# Fitting a nanobody to a Bacteroidaceae protein

The surface this nanobody covers is a patch of β-strands and adjoining loops, where isoleucine and leucine side chains lie among glycines, threonines and asparagines. It belongs to a carboxypeptidase-like regulatory domain-containing protein from Bacteroidaceae, and the sequence shown may be just one domain.

Target: MVVAANESSSPHADAIESILQQKTINGKVLDATGEPIIGANVLVKGTTNGTITDIDGKFTLNVPTECVLQISYIGFNTQEIKVTS

Starting nanobody: QVQLQESGGGLVQAGGSLRLSCAASGRSLSGFVVGWFRQAPGKEREFVAAIVWSGGNTYDADSVKGRFAISRDNAKNTVYLQMNSLKPEDTAVYYCAAVEYGKQFNDAEQYDYWGQGTQVTVSS

Computed backbone of the complex, before any changes:
């Protein structure tokens, strides 16, 4: 299971969001052959802030700037990805 | 199109239990997350619990963890919220909602389909 993620932030609220330590991340979950994994669970560890990957394997979450994402899907080992500022 | 209808609300004494039902019609809930939210007077809607229909994964807000349980009956196309050890603070209108994959499931503003709500009143 391969996870590719990058962050994006609102240009209109950069200074405020930096103070609040929140950001929007976008990512994609792929299998070993590069095909999207639909229905994978993406969760901020220890919270109920999460999403399920769509038909293209994509997800979008608004997360704390420092957190751990847990990505899981049946038949794959759960991956943890550290998100840093 | 997904149509959602809640039932099972009512008046109950503190410490009591209720089970809410959310019956879906129009189409299968495959590919959806179904959530329960609640709204007390003067407050914003608060996330209570969610279930991923196809996988059955569940998520509970800290305020209800250990007391509420979300579940589903695939054959009846229905989601349940079992509410135990009820407190006066649980008094609210409870809403069932559904959202397709790709959305943040604890964020009420991202849900596309909503029921009409059912009142739960917990008396002391």
């Amino acid at each position: 299971m391969v996870v590719a993620a990058n962050e994006s932030s609102s240009p209109h609220a950069d200074a405020i969001e930096s103070i609040l330590q929140q950001k929007t991340i976008n990512g994609k979950v792929l299998d070993a052959t590069g095909e999207p994994i639909i229905g994978a669970n993406v969760l901020v560890k220890g919270t109920t802030n999460g999403t399920i990957t769509d038909i293209d394997g994509k997800f979008t979450l608004n997360v704390p700037t420092e957190c751990v994402l847990q990505i899981s899907y049946i038949g794959f080992n759960t991956q943890e990805i550290k998100v840093t500022s | 199109q997904v149509q959602l209808q809640e039932s099972g609300g009512g008046l109950v004494q503190a410490g009591g239990s209720l089970r809410l039902s959310c019956a879906a019609s129009g189409r299968s809930l495959s590919g959806f997350v179904v959530g329960w939210f609640r709204q007390a007077p003067g407050k914003e809607r608060e996330f209570v619990a969610a279930i991923v229909w196809s996988g059955g994964n569940t998520y509970d807000a800290d305020s209800v963890k250990g007391r509420f349980a979300i579940s589903r009956d695939n054959a009846k196309n229905t989601v349940y919220l079992q509410m135990n050890s009820l407190k006066p603070e649980d008094t609210a209108v409870y809403y069932c909602a559904a959202v397709e994959y790709g959305k943040q499931f604890n964020d009420a503003e991202q849900y596309d389909y909503w029921g009409q709500g059912t009142q739960v009143t917990v008396s002391s």

All structures and binding effects here are predicted by computation, not measured in a laboratory. Residues are numbered sequentially along each chain, not by an antibody scheme. Each round mutates the incumbent, the best binder so far, in its binding loops (CDR1, CDR2 and CDR3).

## Round 1

If we introduce Ser30→Asn in CDR1, should we expect the binder to improve?

Result: No, expect a decline. Neither side chain makes a lasting contact with the target, so the contacts do not explain the loss. Ser30 stays.

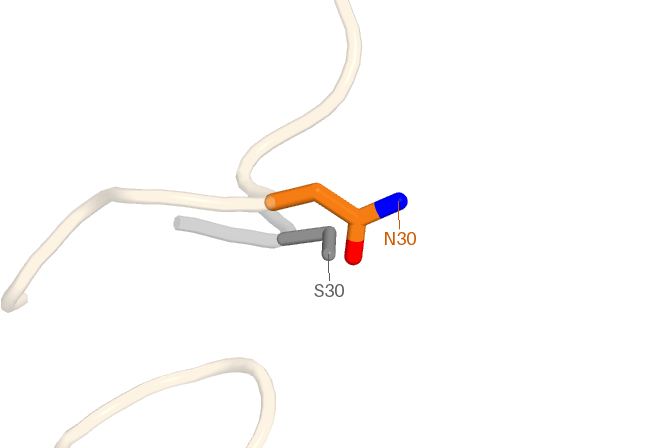
Ser30→Asn, with the old side chain gray and the new one orange; target residues, blue in close-ups, are too distant to appear here. In every panel, a dashed line is a polar contact in that particular model; the discussion ignores those that don't recur across predictions.

## Round 2

Is the CDR3 variant Asn106→His expected to keep, gain or lose binding?

Result: It is likely to lose a great deal. Asn106 hydrogen-bonds to the backbone of target Thr48 and rests against that residue and Asn49. With histidine, no reliable pose emerges; its ring may be too bulky for this loop. Asn106 stays.

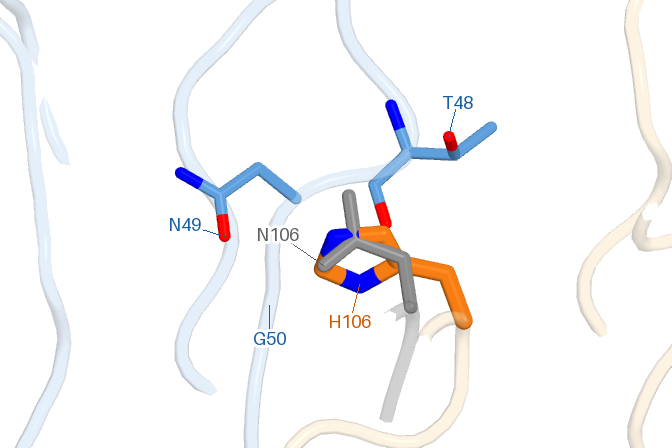
Asn106→His beside target Thr48, Asn49 and Gly50.

## Round 3

Compare the CDR3 variant Tyr101→Asn with the incumbent: which is predicted to bind more tightly?

Result: The incumbent, by far. Tyr101 lies against target Gly39 and Ile52, whereas the variant cannot be placed with confidence. A small polar amide is probably a poor substitute for a broad ring on this nonpolar patch.

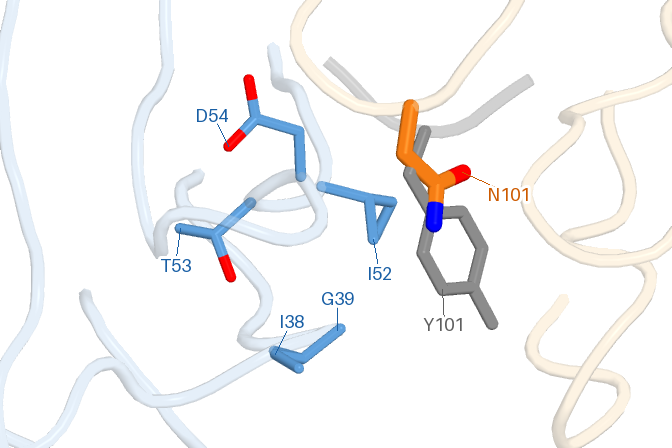
Tyr101→Asn with target Ile38, Gly39, Ile52, Thr53 and Asp54.

## Round 4

If we introduce Gly31→Gln in CDR1, should we expect an improvement?

Result: Yes, a large one is expected. Gly31 has no stable contact, but glutamine reaches target Ile38. Its methylene groups plausibly cover part of that hydrophobic side chain, widening the interface. The Gln31 variant becomes the incumbent.

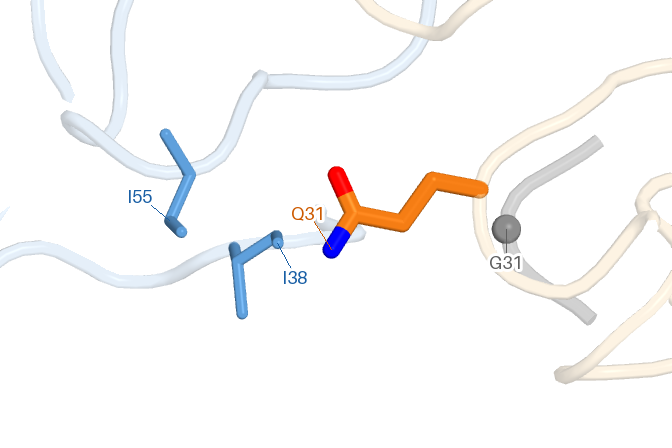
Gly31→Gln near target Ile38 and Ile55.

## Round 5

Should the CDR3 variant Asn106→Glu keep, gain or lose binding?

Result: A heavy loss is likely. Glutamate still touches target Thr48 and Asn49, trading asparagine's hydrogen bond to the Thr48 backbone for bonds to Thr48 and the Asn49 backbone. Binder Phe105 also gains contact with Thr48. These contacts do not account for the loss, though the longer side chain may fit awkwardly. Asn106 stays.

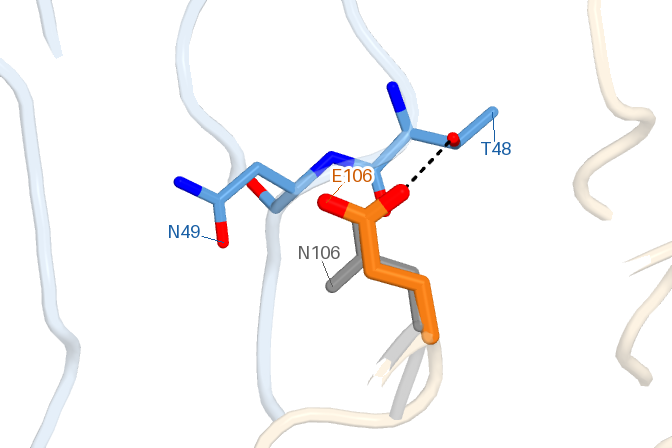
Asn106→Glu beside target Thr48 and Asn49.

## Round 6

Which is predicted to bind more tightly, the CDR3 variant Tyr101→Pro or the incumbent?

Result: The incumbent, by a wide margin. Its Tyr101 now spans target Ile38, Gly39, Ile52, Thr53 and Asp54, of which proline keeps only Ile52 and Asp54. Binder Val33 and Trp53 gain contact with target Ile52, and binder Ser54 hydrogen-bonds to the target's Gly39 backbone, but these additions apparently cannot replace the ring.

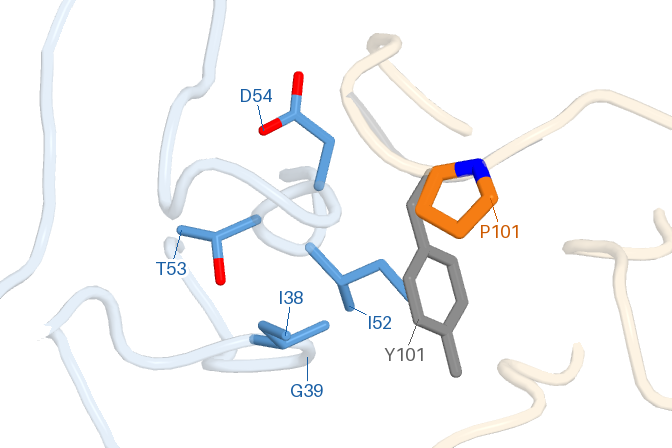
Tyr101→Pro with target Ile38, Gly39, Ile52, Thr53 and Asp54.

## Round 7

Should we expect Tyr59→Val in CDR2 to improve the binder?

Result: No, expect a steep decline. Tyr59 hydrogen-bonds to target Asn41 and leans on target Leu43, while the variant has no dependable pose. Valine is hydrophobic but lacks both the reach and the hydroxyl, which may explain the loss. Tyr59 stays.

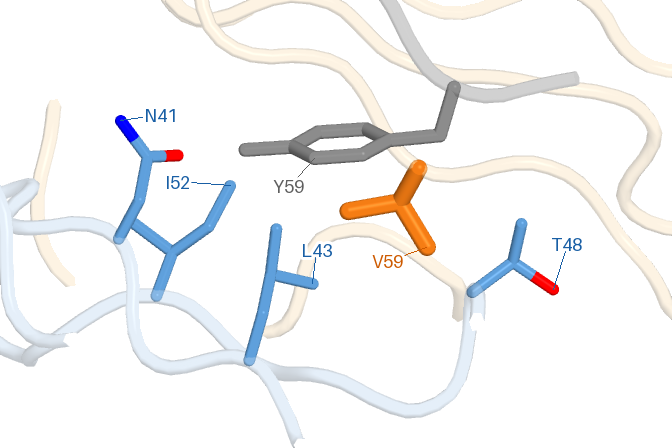
Tyr59→Val with target Asn41, Leu43, Thr48 and Ile52.

## Round 8

Is the CDR2 variant Gly55→Gln expected to keep, gain or lose binding?

Result: It is likely to gain. Where glycine makes no lasting contact, glutamine hydrogen-bonds to the target's Gly39 backbone and to Asn41. An amide on a flexible arm, able to donate and accept hydrogen bonds, seems well matched to these partners. Gln55 joins Gln31 in the incumbent.

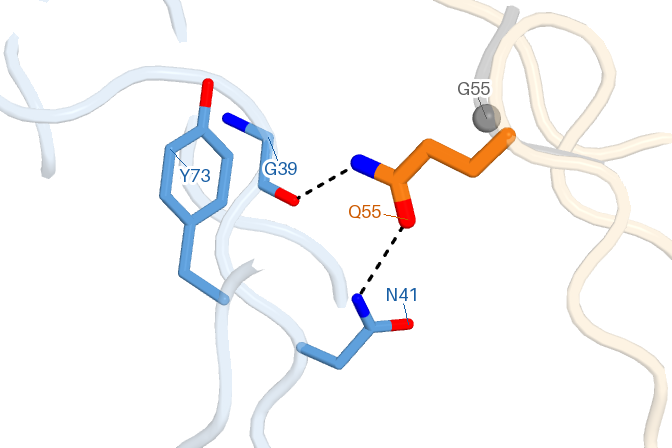
Gly55→Gln near target Gly39, Asn41 and Tyr73.

## Round 9

Compare the CDR1 variant Phe32→Tyr with the incumbent: which is predicted to bind more tightly?

Result: Neither; they look about equivalent. Neither ring engages the target consistently, so the added hydroxyl has no evident partner there. Phe32 stays.

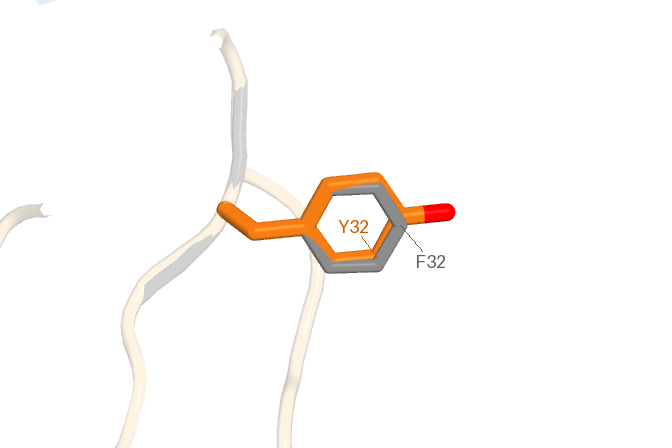
Phe32→Tyr, with no target residue near enough to draw.

## Round 10

If we combine Val34→Ile in CDR1 with Lys103→Arg and Asn106→Asp in CDR3, should we expect an improvement?

Result: Yes, improvement is expected, and all three mutations enter the incumbent. Position 34 has no stable target contact before or after. Arg103 keeps lysine's backbone hydrogen bond to target Thr51. Asp106 still rests on target Thr48, but bonds to Thr48 and the Asn49 backbone instead of the Thr48 backbone.

No single mutation can take the credit. Still, aspartate shares glutamate's charge and hydrogen-bond partners, which suggests that length is the difficulty in round 5.

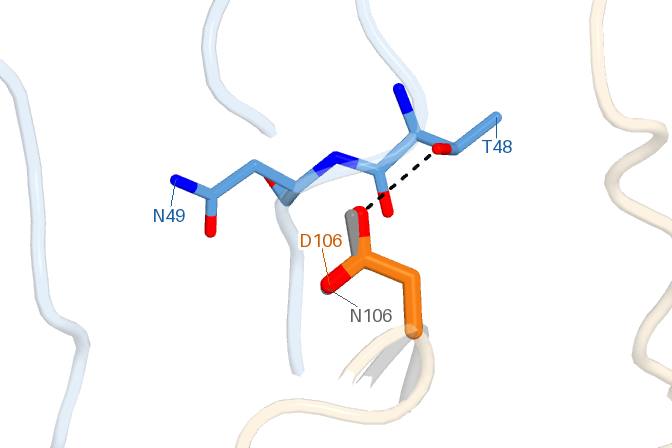
Asn106→Asp beside target Thr48 and Asn49.

## Round 11

Should the CDR3 variant Gly102→Ile keep, gain or lose binding?

Result: A severe loss is likely. Gly102 forms backbone-to-backbone hydrogen bonds with target Ile52 and Thr60, and the variant finds no convincing pose. Such a close approach probably leaves no room for a branched side chain. Gly102 stays.

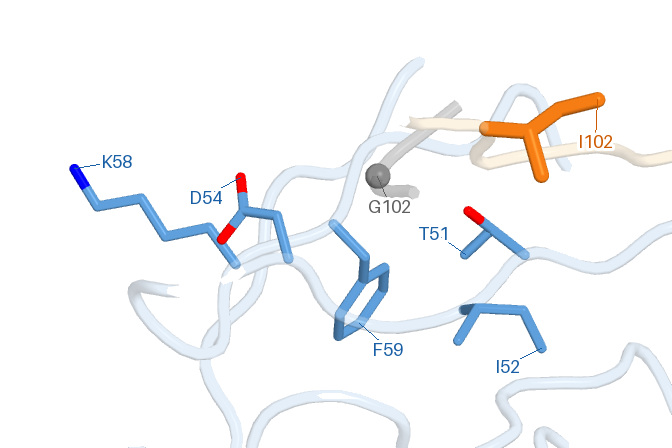
Gly102→Ile laid onto the incumbent's pose, with target Thr51, Ile52, Asp54, Lys58 and Phe59.

## Round 12

Which is predicted to bind more tightly, the CDR3 variant Phe105→Ile or the incumbent?

Result: The incumbent, by far. Isoleucine preserves the backbone bond with target Gly50 and the contacts with Gly50 and Thr51, and adds Ile52. Elsewhere, binder Tyr59 settles against target Asn41, but binder Gln55 and Asn57 lose their hydrogen bonds to it, and binder Tyr101 leaves target Thr53. The phenyl ring may therefore help seat the wider interface.

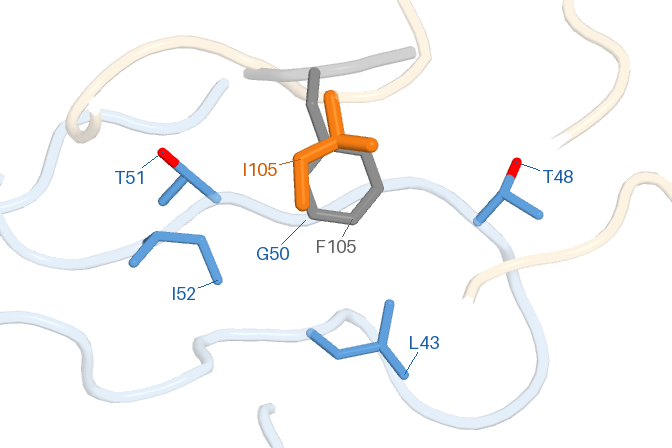
Phe105→Ile with target Leu43, Thr48, Gly50, Thr51 and Ile52.

## Round 13

If we introduce Tyr59→Glu in CDR2, should we expect the binder to improve?

Result: No, expect a sharp decline. Tyrosine's contacts with target Asn41 and Leu43 give way to an uncertain pose. Since neither nonpolar valine nor charged glutamate substitutes, the site probably favors a ring and a polar tip together. Tyr59 stays.

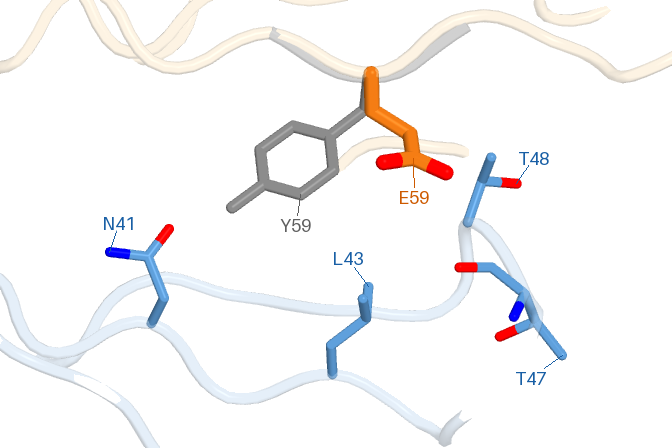
Tyr59→Glu laid onto the incumbent's pose, with target Asn41, Leu43, Thr47 and Thr48.

## Round 14

Is the CDR3 variant Gly102→Arg expected to keep, gain or lose binding?

Result: It is likely to lose a great deal. Glycine pairs with the backbone of target Ile52 and Thr60, whereas the variant cannot be reliably placed. Flexible arginine and branched isoleucine both fare badly, pointing to bulk as the problem. Gly102 stays.

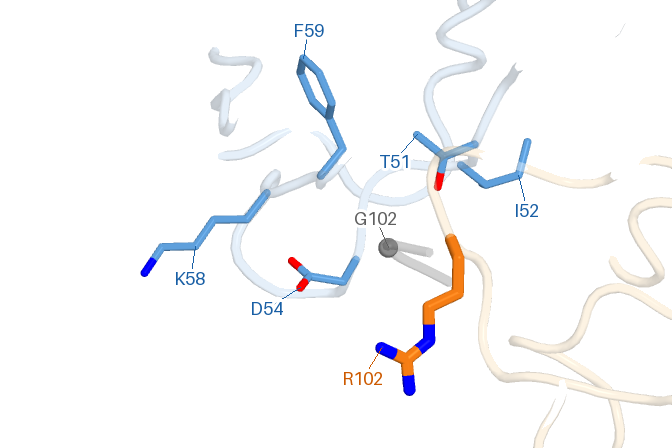
Gly102→Arg laid onto the incumbent's pose, with target Thr51, Ile52, Asp54, Lys58 and Phe59.

## Round 15

Compare the CDR3 variant Tyr101→Ile with the incumbent: which is predicted to bind more tightly?

Result: The incumbent, by a large margin. Isoleucine retains target Ile52 and Asp54 but gives up Ile38, Gly39 and Thr53. Binder Gln31 also loses target Ile38, and binder Gln55 and Asn57 stop bonding to target Asn41, although binder Tyr59 now presses against it. Hydrophobicity alone appears insufficient here.

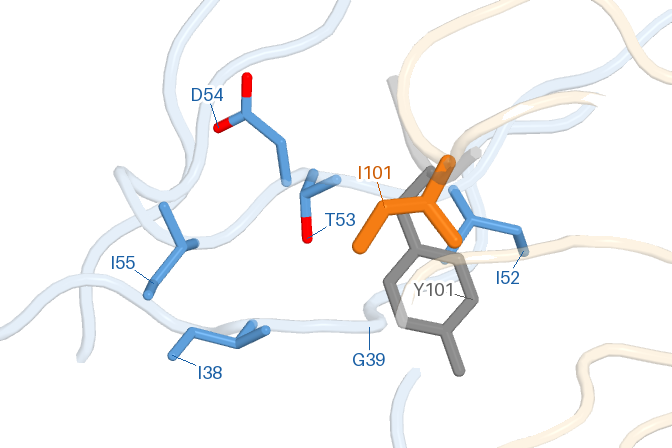
Tyr101→Ile with target Ile38, Gly39, Ile52, Thr53, Asp54 and Ile55.

## Round 16

Should we expect Gln55→Ser in CDR2 to improve the binder?

Result: No, expect a decline. The hydrogen bonds to the target's Gly39 backbone and Asn41 disappear. Serine is polar but, like glycine, seems too short to cross the gap. Gln55 stays.

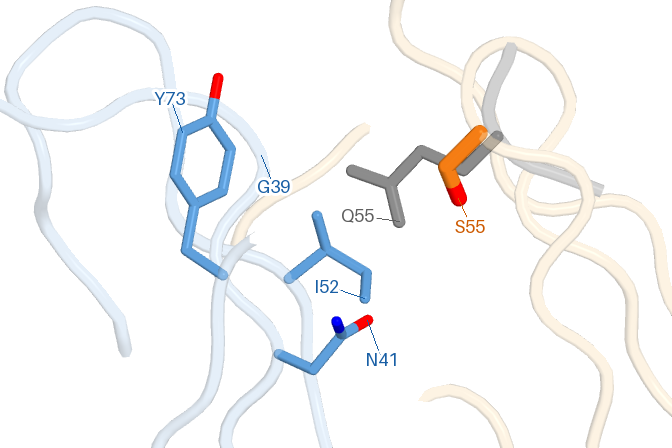
Gln55→Ser near target Gly39, Asn41, Ile52 and Tyr73.

## Round 17

Should the CDR3 variant Tyr101→Met keep, gain or lose binding?

Result: A heavy loss is likely. Of tyrosine's target partners, methionine keeps only Ile52. Binder Gln31 leaves target Ile38, and binder Gln55 loses its bond to target Asn41. A flexible chain apparently cannot match the coverage of a flat ring. Tyr101 stays.

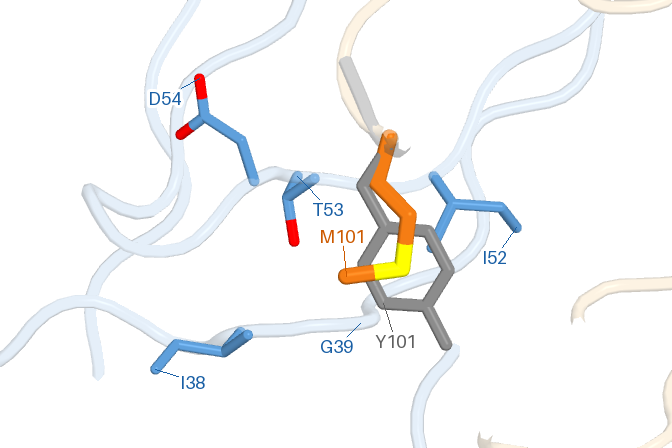
Tyr101→Met with target Ile38, Gly39, Ile52, Thr53 and Asp54.

## What this target wants

The best design is the incumbent from round 10, carrying Gly31→Gln, Val34→Ile, Gly55→Gln, Lys103→Arg and Asn106→Asp. It is predicted to bind far better than the start, and its interface is modelled with confidence.

Final nanobody: QVQLQESGGGLVQAGGSLRLSCAASGRSLSQFVIGWFRQAPGKEREFVAAIVWSQGNTYDADSVKGRFAISRDNAKNTVYLQMNSLKPEDTAVYYCAAVEYGRQFDDAEQYDYWGQGTQVTVSS

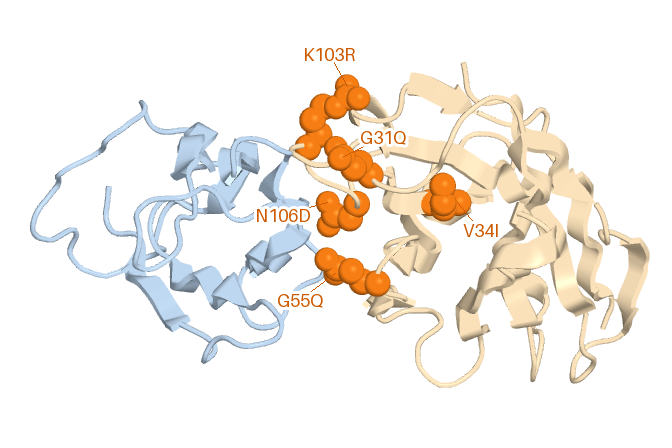
The final complex, with the target pale blue, the binder pale orange and side chains that differ from the start as orange spheres.

The predictions favor a CDR3 whose backbone hydrogen-bonds along the target strand from Gly50 to Ile52. In that binder loop they favor tyrosine's broad ring at 101, glycine at 102, phenylalanine at 105 and a short polar residue, aspartate or asparagine, at 106. Binder Gln104, Phe47 and Val52 also touch the target, but their preferences are untested.

Around this core, the predictions favor binder Tyr59 against target Asn41 and Leu43, with glutamines reaching from 31 to target Ile38 and from 55 to target Gly39 and Asn41. They argue against adding bulk at 102, enlarging 106, shortening 55, or removing the rings at 59, 101 and 105, even when the replacement brings new contacts.